Substitutions in an antibody Fv modelled against a BrnT family toxin

An isoleucine on one strand of the target, a BrnT family toxin from Pseudomonadota, is the landmark of this site. In the starting antibody Fv, CDR-H3 covers its side chain and hydrogen-bonds to its backbone, while neighbouring loops reach both ends of the target chain. All structures and binding effects described here are computed predictions rather than measurements.

Target sequence: MEISFDPAKSERNVRERGLPFTMAREFEWDSAVIEEDVRVDYGERRYCAFGYIAVRLFALVFTPRAGKIHVISLRKANSREVKRYAET

Starting design: VH: QVQLVESGPEMRKPGESLKISCKTSGYIYPNQWIAWVRQLPGKGLQWMGIIHLGKGDTRYHPSVQGHVTMSTDSSLTTAYLQWSSLKASDTGIYYCARAIRFLGAGYVLYSWGQGTLVTVSS VL: DIQLTQSPDSLAVSLGERATINCKSSQSLFSSYYGQNFLAWYQHKSGQPPKLLFFWVSIRVSGVSDRFSGSGSGTDFTLTIDNLQAEDVALYYCQHFLTENTNFGQGTKLEIK

Predicted starting complex, target first:
Amino acid sequence: MEISFDPAKSERNVRERGLPFTMAREFEWDSAVIEEDVRVDYGERRYCAFGYIAVRLFALVFTPRAGKIHVISLRKANSREVKRYAET
Amino acid sequence: QVQLVESGPEMRKPGESLKISCKTSGYIYPNQWIAWVRQLPGKGLQWMGIIHLGKGDTRYHPSVQGHVTMSTDSSLTTAYLQWSSLKASDTGIYYCARAIRFLGAGYVLYSWGQGTLVTVSS
Amino acid sequence: DIQLTQSPDSLAVSLGERATINCKSSQSLFSSYYGQNFLAWYQHKSGQPPKLLFFWVSIRVSGVSDRFSGSGSGTDFTLTIDNLQAEDVALYYCQHFLTENTNFGQGTKLEIK
Repeated sequence: MEISFDPAKSERNVRERGLPFTMAREFEWDSAVIEEDVRVDYGERRYCAFGYIAVRLFALVFTPRAGKIHVISLRKANSREVKRYAET
Repeated sequence: QVQLVESGPEMRKPGESLKISCKTSGYIYPNQWIAWVRQLPGKGLQWMGIIHLGKGDTRYHPSVQGHVTMSTDSSLTTAYLQWSSLKASDTGIYYCARAIRFLGAGYVLYSWGQGTLVTVSS
Repeated sequence: DIQLTQSPDSLAVSLGERATINCKSSQSLFSSYYGQNFLAWYQHKSGQPPKLLFFWVSIRVSGVSDRFSGSGSGTDFTLTIDNLQAEDVALYYCQHFLTENTNFGQGTKLEIK
């Protein structure tokens, strides 16, 4: 998938989590599970893709923009999410 | 990077059985949905169904329900498509594909195998 | 039980011109839950497996040329190919994925005039 992101948000994610948004280029969409991100009520719809980068499961929060996956957040999946992913 | 390799071309007569395979290679992800899509002569792409490699959960398109069987192996790396009794009308190309799942909705097919040609004639 | 009907069944377009392929669904593909239209486009070239071009109407898959665009909503969708090239000769399919009972349109054959 083609991605885009705000560089300032990527730099913040590096400071807080050690995860640059450029890692999303390696996201394994072939096994991804996509859902709406209902935890946040912004003026735009957001989506969460659970999928692998290398051998670890990540949560990639994104919104469609100009035909691209605009990355909003990237974090490692927690143990509950890993379990739920394996069941869906 | 996971790739899909399908079994080679098959020639059969009507009434014979057949089992074709779609093997995943590379890292084994715990949540993989494999779809089967066929193209019969002079026809477009036709959804046949989908199987979860881990759980074996299947969903058949009504047009093939009862005529084919989808299964997986114990290593969870291979999806199978099987006929107990082939018809000449089964002649076509059979693709497998890995799917992106949308919760509460359906699937899109991102990575595809190379296709298996199945020829059924007298 | 959503039916997809493509038009035309085949078309021939001169090199460098615009090709337009339409897909109509028997019911709306808009999900109020997702806020998206659940339509995808595929290209199927002779001797190759099908290739996903777009999902959610207009989200481009990596490696798909900027000459391609997807548009539409509800029941009416369009795949547009600008500046047509010889390599664009293929069958094109729409697919809905609003429910687990997905299907494809009948396909549209694109040729060079």

Numbering is sequential along each chain and follows no antibody scheme. Binder residues are marked VH or VL, and residues without a chain label belong to the target. Each round is compared with the parent sequence, the best design up to that point.

Round 1. The binder bearing VL S58T is predicted to engage the target about as tightly as the parent sequence does. Serine at this CDR-L2 position only grazes Gly67, and threonine does the same. The added methyl group apparently finds nothing to bury against, and the substitution is not kept.

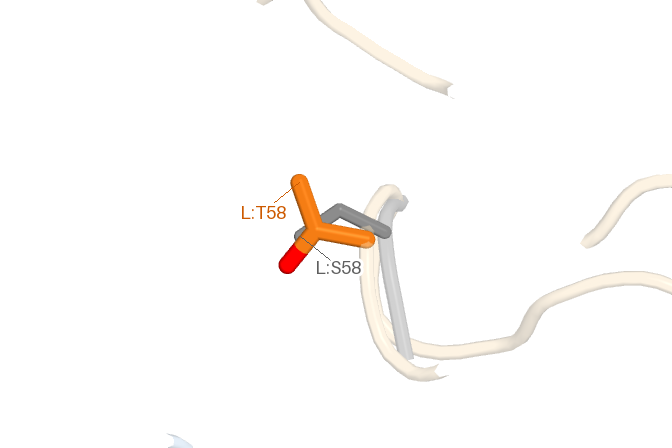
VL S58T, with no target residue near enough to draw; close-ups show the old side chain in gray, the new one in orange and target residues in blue. Throughout, dashed lines are the polar contacts of just the one model drawn; the discussion ignores those that don't recur across predictions.

Round 2. Set against the parent sequence, VL S62Y is computed to be roughly equivalent. The CDR-L2 serine rests against Met1 and hydrogen-bonds to the backbone of Met1 and Glu2. Tyrosine keeps the Met1 contact but loses the hydrogen bonds. Its larger surface may make up for them, or they may contribute little at a chain terminus. Serine stays.

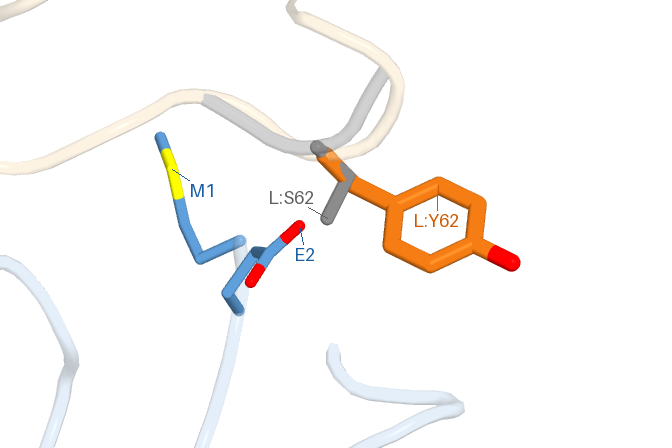
VL S62Y beside target Met1 and Glu2.

Round 3. The predicted affinity of the VL Q36S/F55M variant seems about the same as that of the parent sequence. In CDR-L1, serine preserves glutamine's hydrogen bond to Tyr47 but no longer lies against that residue. In the framework, methionine takes over phenylalanine's contact with Met1. Elsewhere, new contacts such as VL Ile59 with Met1 accompany losses that include the salt bridge from VH Arg98 to Glu28. These changes may cancel, and neither substitution is kept.

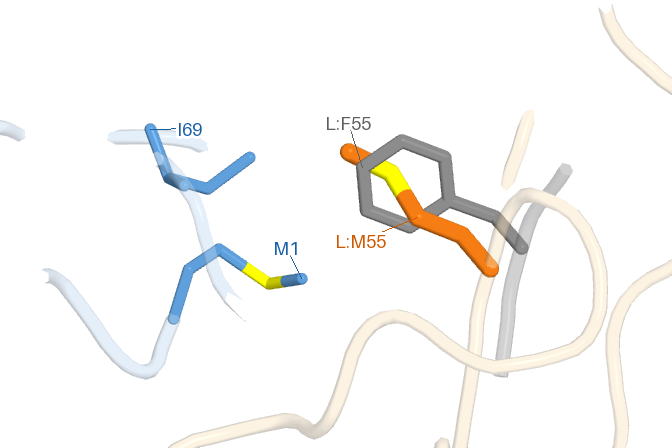
VL F55M with target Met1 and Ile69.

Round 4. The modelled affinity of the VL Q36R variant probably stays level with that of the parent sequence. Arginine gives up the hydrogen bond to Tyr47 and lays its longer side chain against both Tyr47 and Pro64. This looks like an even exchange of a polar contact for added packing, and the parent sequence is unchanged.

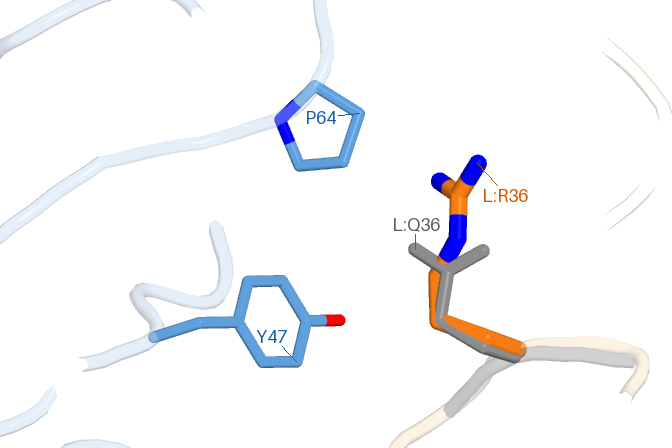
VL Q36R with target Tyr47 and Pro64.

Round 5. The binder bearing VH F102Y/Y110M is predicted to engage the target less tightly than the parent sequence does. Both positions lie in CDR-H3. VH Tyr102 still meets Ile34, but adds a hydroxyl near a nonpolar contact. VH Met110 retains tyrosine's contact with Met1 and loses the one with Asp30. Either change could be responsible, and both are discarded.

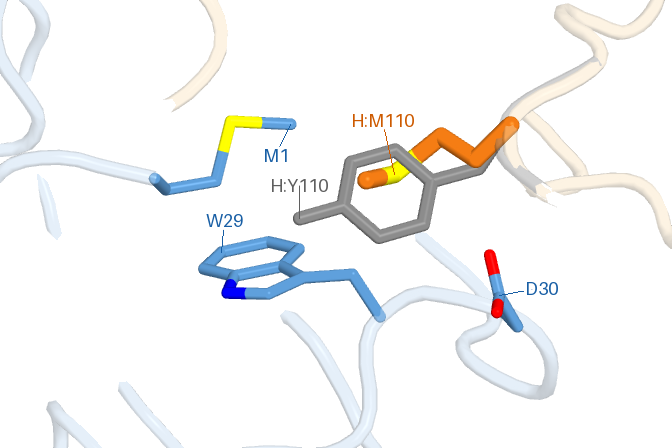
VH Y110M with target Met1, Trp29 and Asp30.

Round 6. For VH K55R with VL T102L, the computed comparison with the parent sequence comes out better. In CDR-H2, lysine touches Glu87 and bonds to its backbone, whereas arginine bonds to the backbone of both Ala86 and Glu87. A guanidinium group is well suited to the exposed carbonyls at the end of a helix. CDR-H1 also gains contacts with Tyr52 and Tyr85. VL position 102, in CDR-L3, has no stable target contact before or after. The arginine is thus the more visible explanation, although its effect is not isolated. Both substitutions are carried forward.

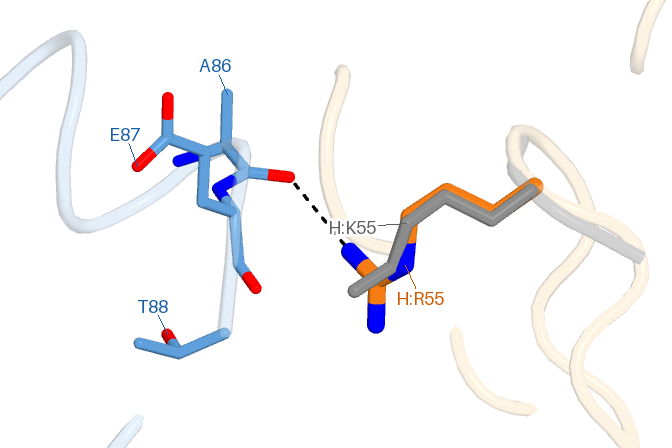
VH K55R with target Ala86, Glu87 and Thr88.

Round 7. The predicted affinity of the VH F102L variant appears far lower than that of the parent sequence. Leucine still touches Ile34, and its CDR-H3 neighbours gain contacts, but CDR-H1 loses interactions with Tyr52 and Tyr85, and VH Arg55 loses its bond to Ala86. A smaller, branched side chain may fail to fill the space of the flat ring, letting the loops settle differently. Phenylalanine stays.

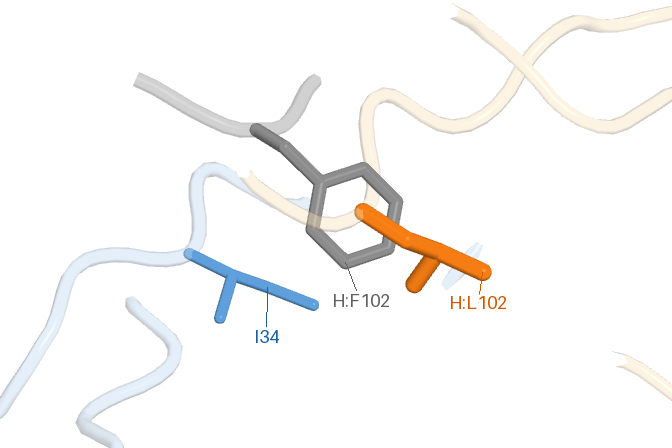
VH F102L beside target Ile34.

Round 8. The modelled affinity of the VH Y29F/R101N variant probably remains level with that of the parent sequence. In CDR-H1, phenylalanine keeps tyrosine's contacts with Glu28, Ser31 and Tyr52, which suggests that the ring suffices. In CDR-H3, asparagine preserves arginine's backbone pairing with Ala32 and Ile34 and its contact with Val33, and adds a hydrogen bond to the Thr88 backbone. Losses elsewhere, including the salt bridge from VH Arg98 to Glu28, may offset that addition. Neither substitution is kept.

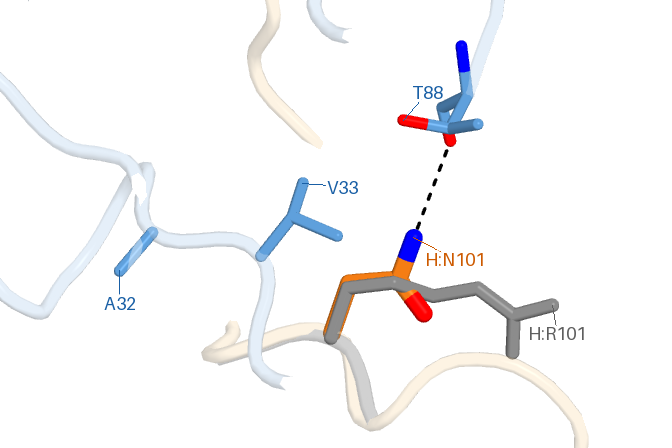
VH R101N with target Ala32, Val33 and Thr88.

Round 9. The binder bearing VL S58A is expected to engage the target about as tightly as the parent sequence does. Alanine, like serine, only brushes Gly67, and the adjacent VL Ile59 loses its contact with that glycine. Together with round 1, this suggests that small side chains are interchangeable here and that the hydroxyl adds little. Serine is retained.

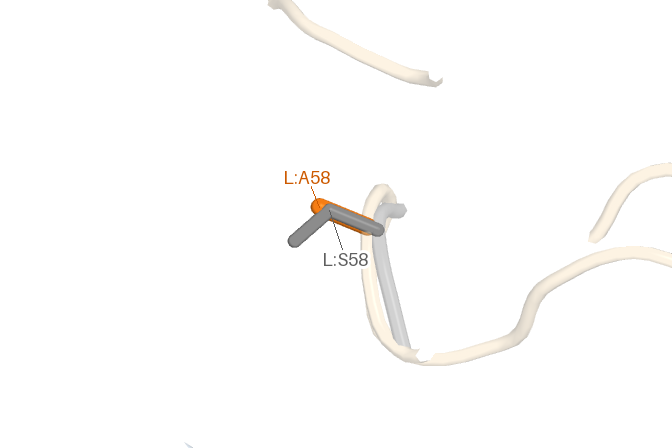
VL S58A, with no target residue within drawing distance.

Round 10. Relative to the parent sequence, VH I100S/Y110R is computed to be about equivalent. VH Ile100 lies against Trp29 and Ile34, and serine replaces that packing with a hydrogen bond to the Trp29 backbone. At VH position 110, arginine gives up tyrosine's contacts with Met1 and Trp29 but stays against Asp30 and forms a salt bridge with it. CDR-H1 also loses some packing. The polar gains plausibly balance the nonpolar losses, and the pair is not adopted.

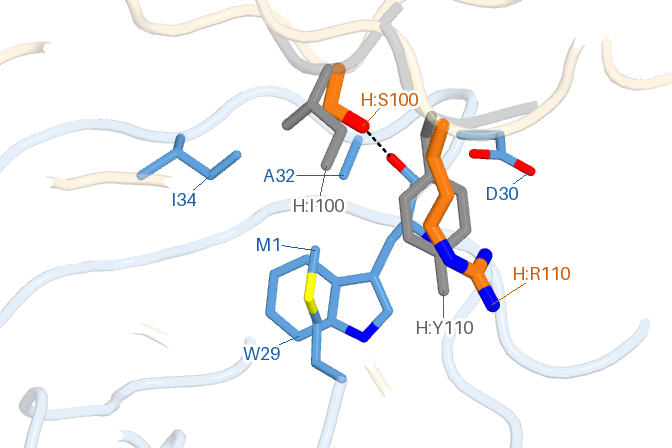
VH I100S/Y110R with target Met1, Trp29, Asp30, Ala32 and Ile34.

Round 11. With VH R101K and VL Q36R, predicted affinity is seemingly higher than that of the parent sequence. Lysine keeps the backbone pairing with Ala32 and Ile34, and trades arginine's contact with Val33 for packing against Thr88 and a bond to its backbone. Its positive charge may suit the target's C-terminus. VL Arg36 again exchanges the Tyr47 hydrogen bond for contact with Pro64. That substitution alone is neutral in round 4, which points toward the lysine or the combination, although the parent sequence has since changed. A hydrogen bond to Thr88 is unlikely to be the whole reason, because asparagine also makes one in round 8. Both substitutions are carried forward.

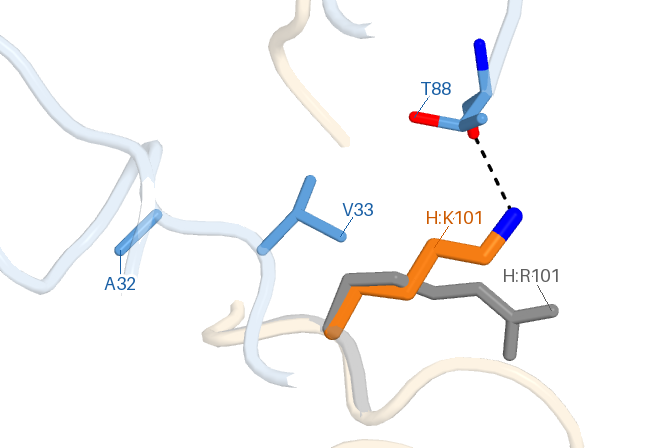
VH R101K with target Ala32, Val33 and Thr88.

Round 12. The modelled affinity of the VH F102M variant probably sinks far below that of the parent sequence. Methionine still reaches Ile34. Elsewhere, VH Leu103 loses contact with Thr88 while VH Arg55 gains a bond to its backbone. These modest changes do not explain so large a drop. Taken with the leucine result, it suggests that hydrophobicity alone is insufficient and that the ring's shape or rigidity matters. The substitution is discarded.

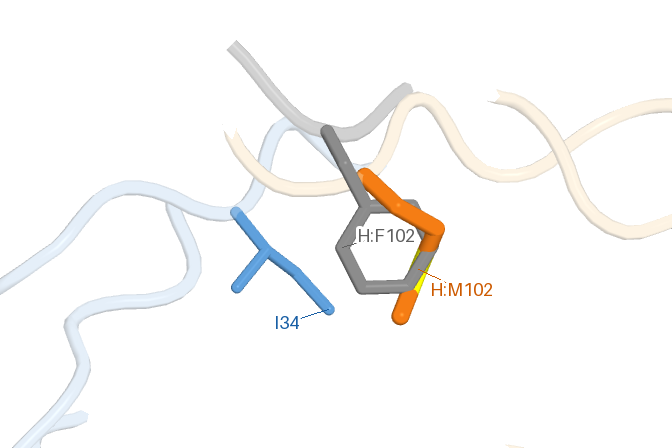
VH F102M beside target Ile34.

Round 13. The binder bearing VH A99F is predicted to engage the target more tightly than the parent sequence does. This CDR-H3 alanine only skims the stretch from Trp29 to Ala32, whereas phenylalanine forms a main-chain hydrogen bond with the backbone of Asp30. VH Arg55 and VH Tyr110 gain bonds to the backbone of Thr88 and Met1, respectively, while CDR-H1 sheds some packing. Because the new bond at the substituted position does not involve the ring, the larger residue may act indirectly by reseating the loop. The substitution is carried forward.

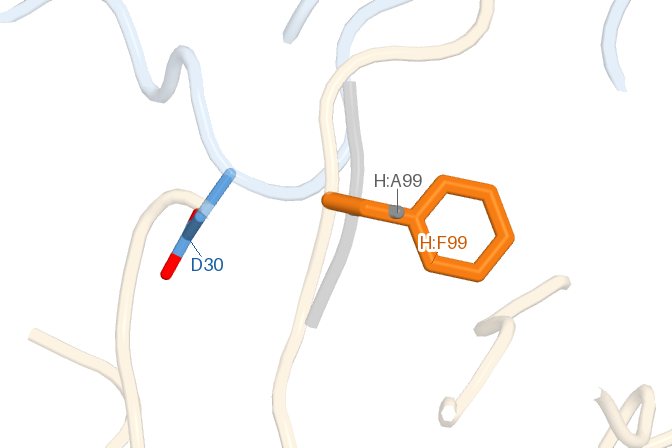
VH A99F beside target Asp30.

Round 14. For VH N31T, the computed comparison with the parent sequence is about even. The CDR-H1 asparagine bonds to the Tyr85 backbone, whereas threonine bonds to Tyr52, and both sit against Tyr85 and Ala86. One hydrogen-bond partner appears to serve as well as the other, and asparagine stays.

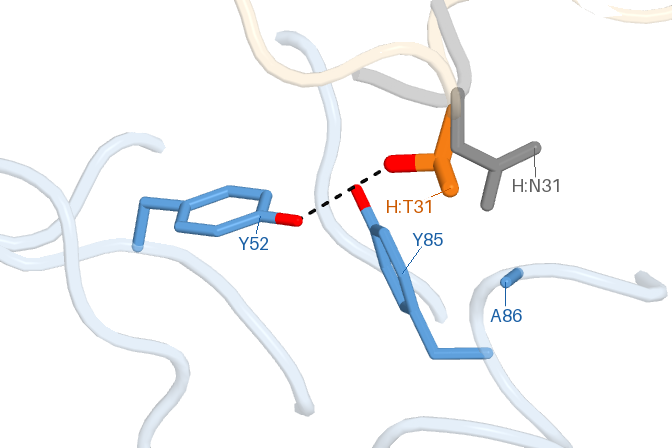
VH N31T with target Tyr52, Tyr85 and Ala86.

Round 15. The predicted affinity of the VH Y110F variant seems much the same as that of the parent sequence. Removing the hydroxyl removes the bond to the Met1 backbone, but the ring still lies against Met1, Trp29 and Asp30. That bond therefore appears to contribute little. Tyrosine is retained.

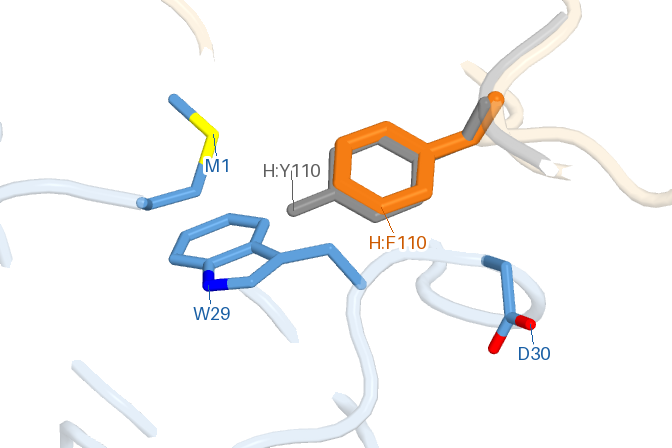
VH Y110F with target Met1, Trp29 and Asp30.

Round 16. With VH F102L, now made in the updated parent sequence, modelled affinity probably sinks far below that of the parent. Phenylalanine rests against Ile34, but the leucine variant cannot be placed reliably on the target, so its contacts offer no explanation. The outcome agrees with round 7 and suggests that the intervening substitutions have not relieved the need for the ring. Leucine is again discarded.

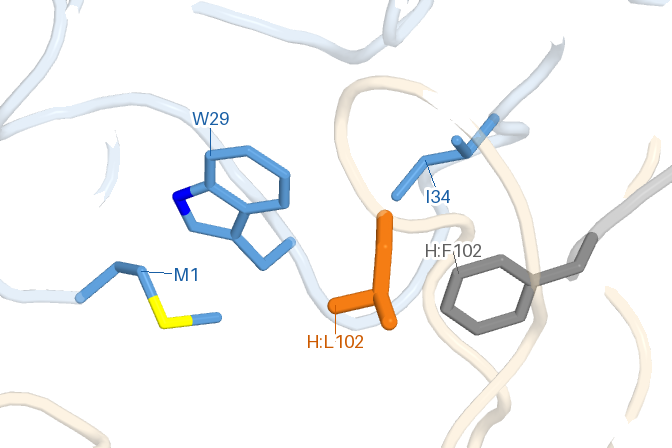
VH F102L, superimposed on the earlier design's pose, with target Met1, Trp29 and Ile34.

The best design overall is the one from round 13, which carries VH K55R/A99F/R101K and VL Q36R/T102L. It is predicted to bind far better than the starting design, and its interface is modelled with confidence.

Final design: VH: QVQLVESGPEMRKPGESLKISCKTSGYIYPNQWIAWVRQLPGKGLQWMGIIHLGRGDTRYHPSVQGHVTMSTDSSLTTAYLQWSSLKASDTGIYYCARFIKFLGAGYVLYSWGQGTLVTVSS VL: DIQLTQSPDSLAVSLGERATINCKSSQSLFSSYYGRNFLAWYQHKSGQPPKLLFFWVSIRVSGVSDRFSGSGSGTDFTLTIDNLQAEDVALYYCQHFLTENLNFGQGTKLEIK

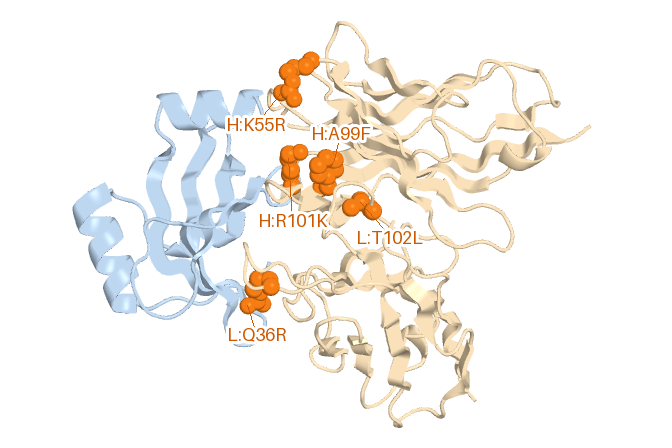
The whole final complex, with the target in pale blue, the binder in pale orange and the side chains that differ from the start as orange spheres.

The predictions favor a CDR-H3 that pairs its backbone with target Asp30, Ala32 and Ile34 through VH positions 99, 101 and 103, and that sets VH Phe102 against Ile34. Phenylalanine is also preferred to alanine at VH position 99, the only gain traced to a single substitution. Toward the target's C-terminus, the favored design places arginine at VH position 55 and lysine at VH position 101, both long, basic side chains able to reach backbone oxygens. They enter together with VL Leu102 and VL Arg36, respectively, so their individual shares remain uncertain.

Around this core, VH Arg98 forms a salt bridge with Asp30, and the aromatic VL Tyr34 and VL Trp56 cover the surface around Tyr47, although no round tests these residues. There is latitude for small side chains at VL position 58, serine or tyrosine at VL position 62, asparagine or threonine at VH position 31, and tyrosine or phenylalanine at VH position 110. The change to avoid is replacing VH Phe102: leucine and methionine each bring a large predicted loss, and tyrosine, tried only alongside VH Y110M, is part of a variant predicted to bind more weakly.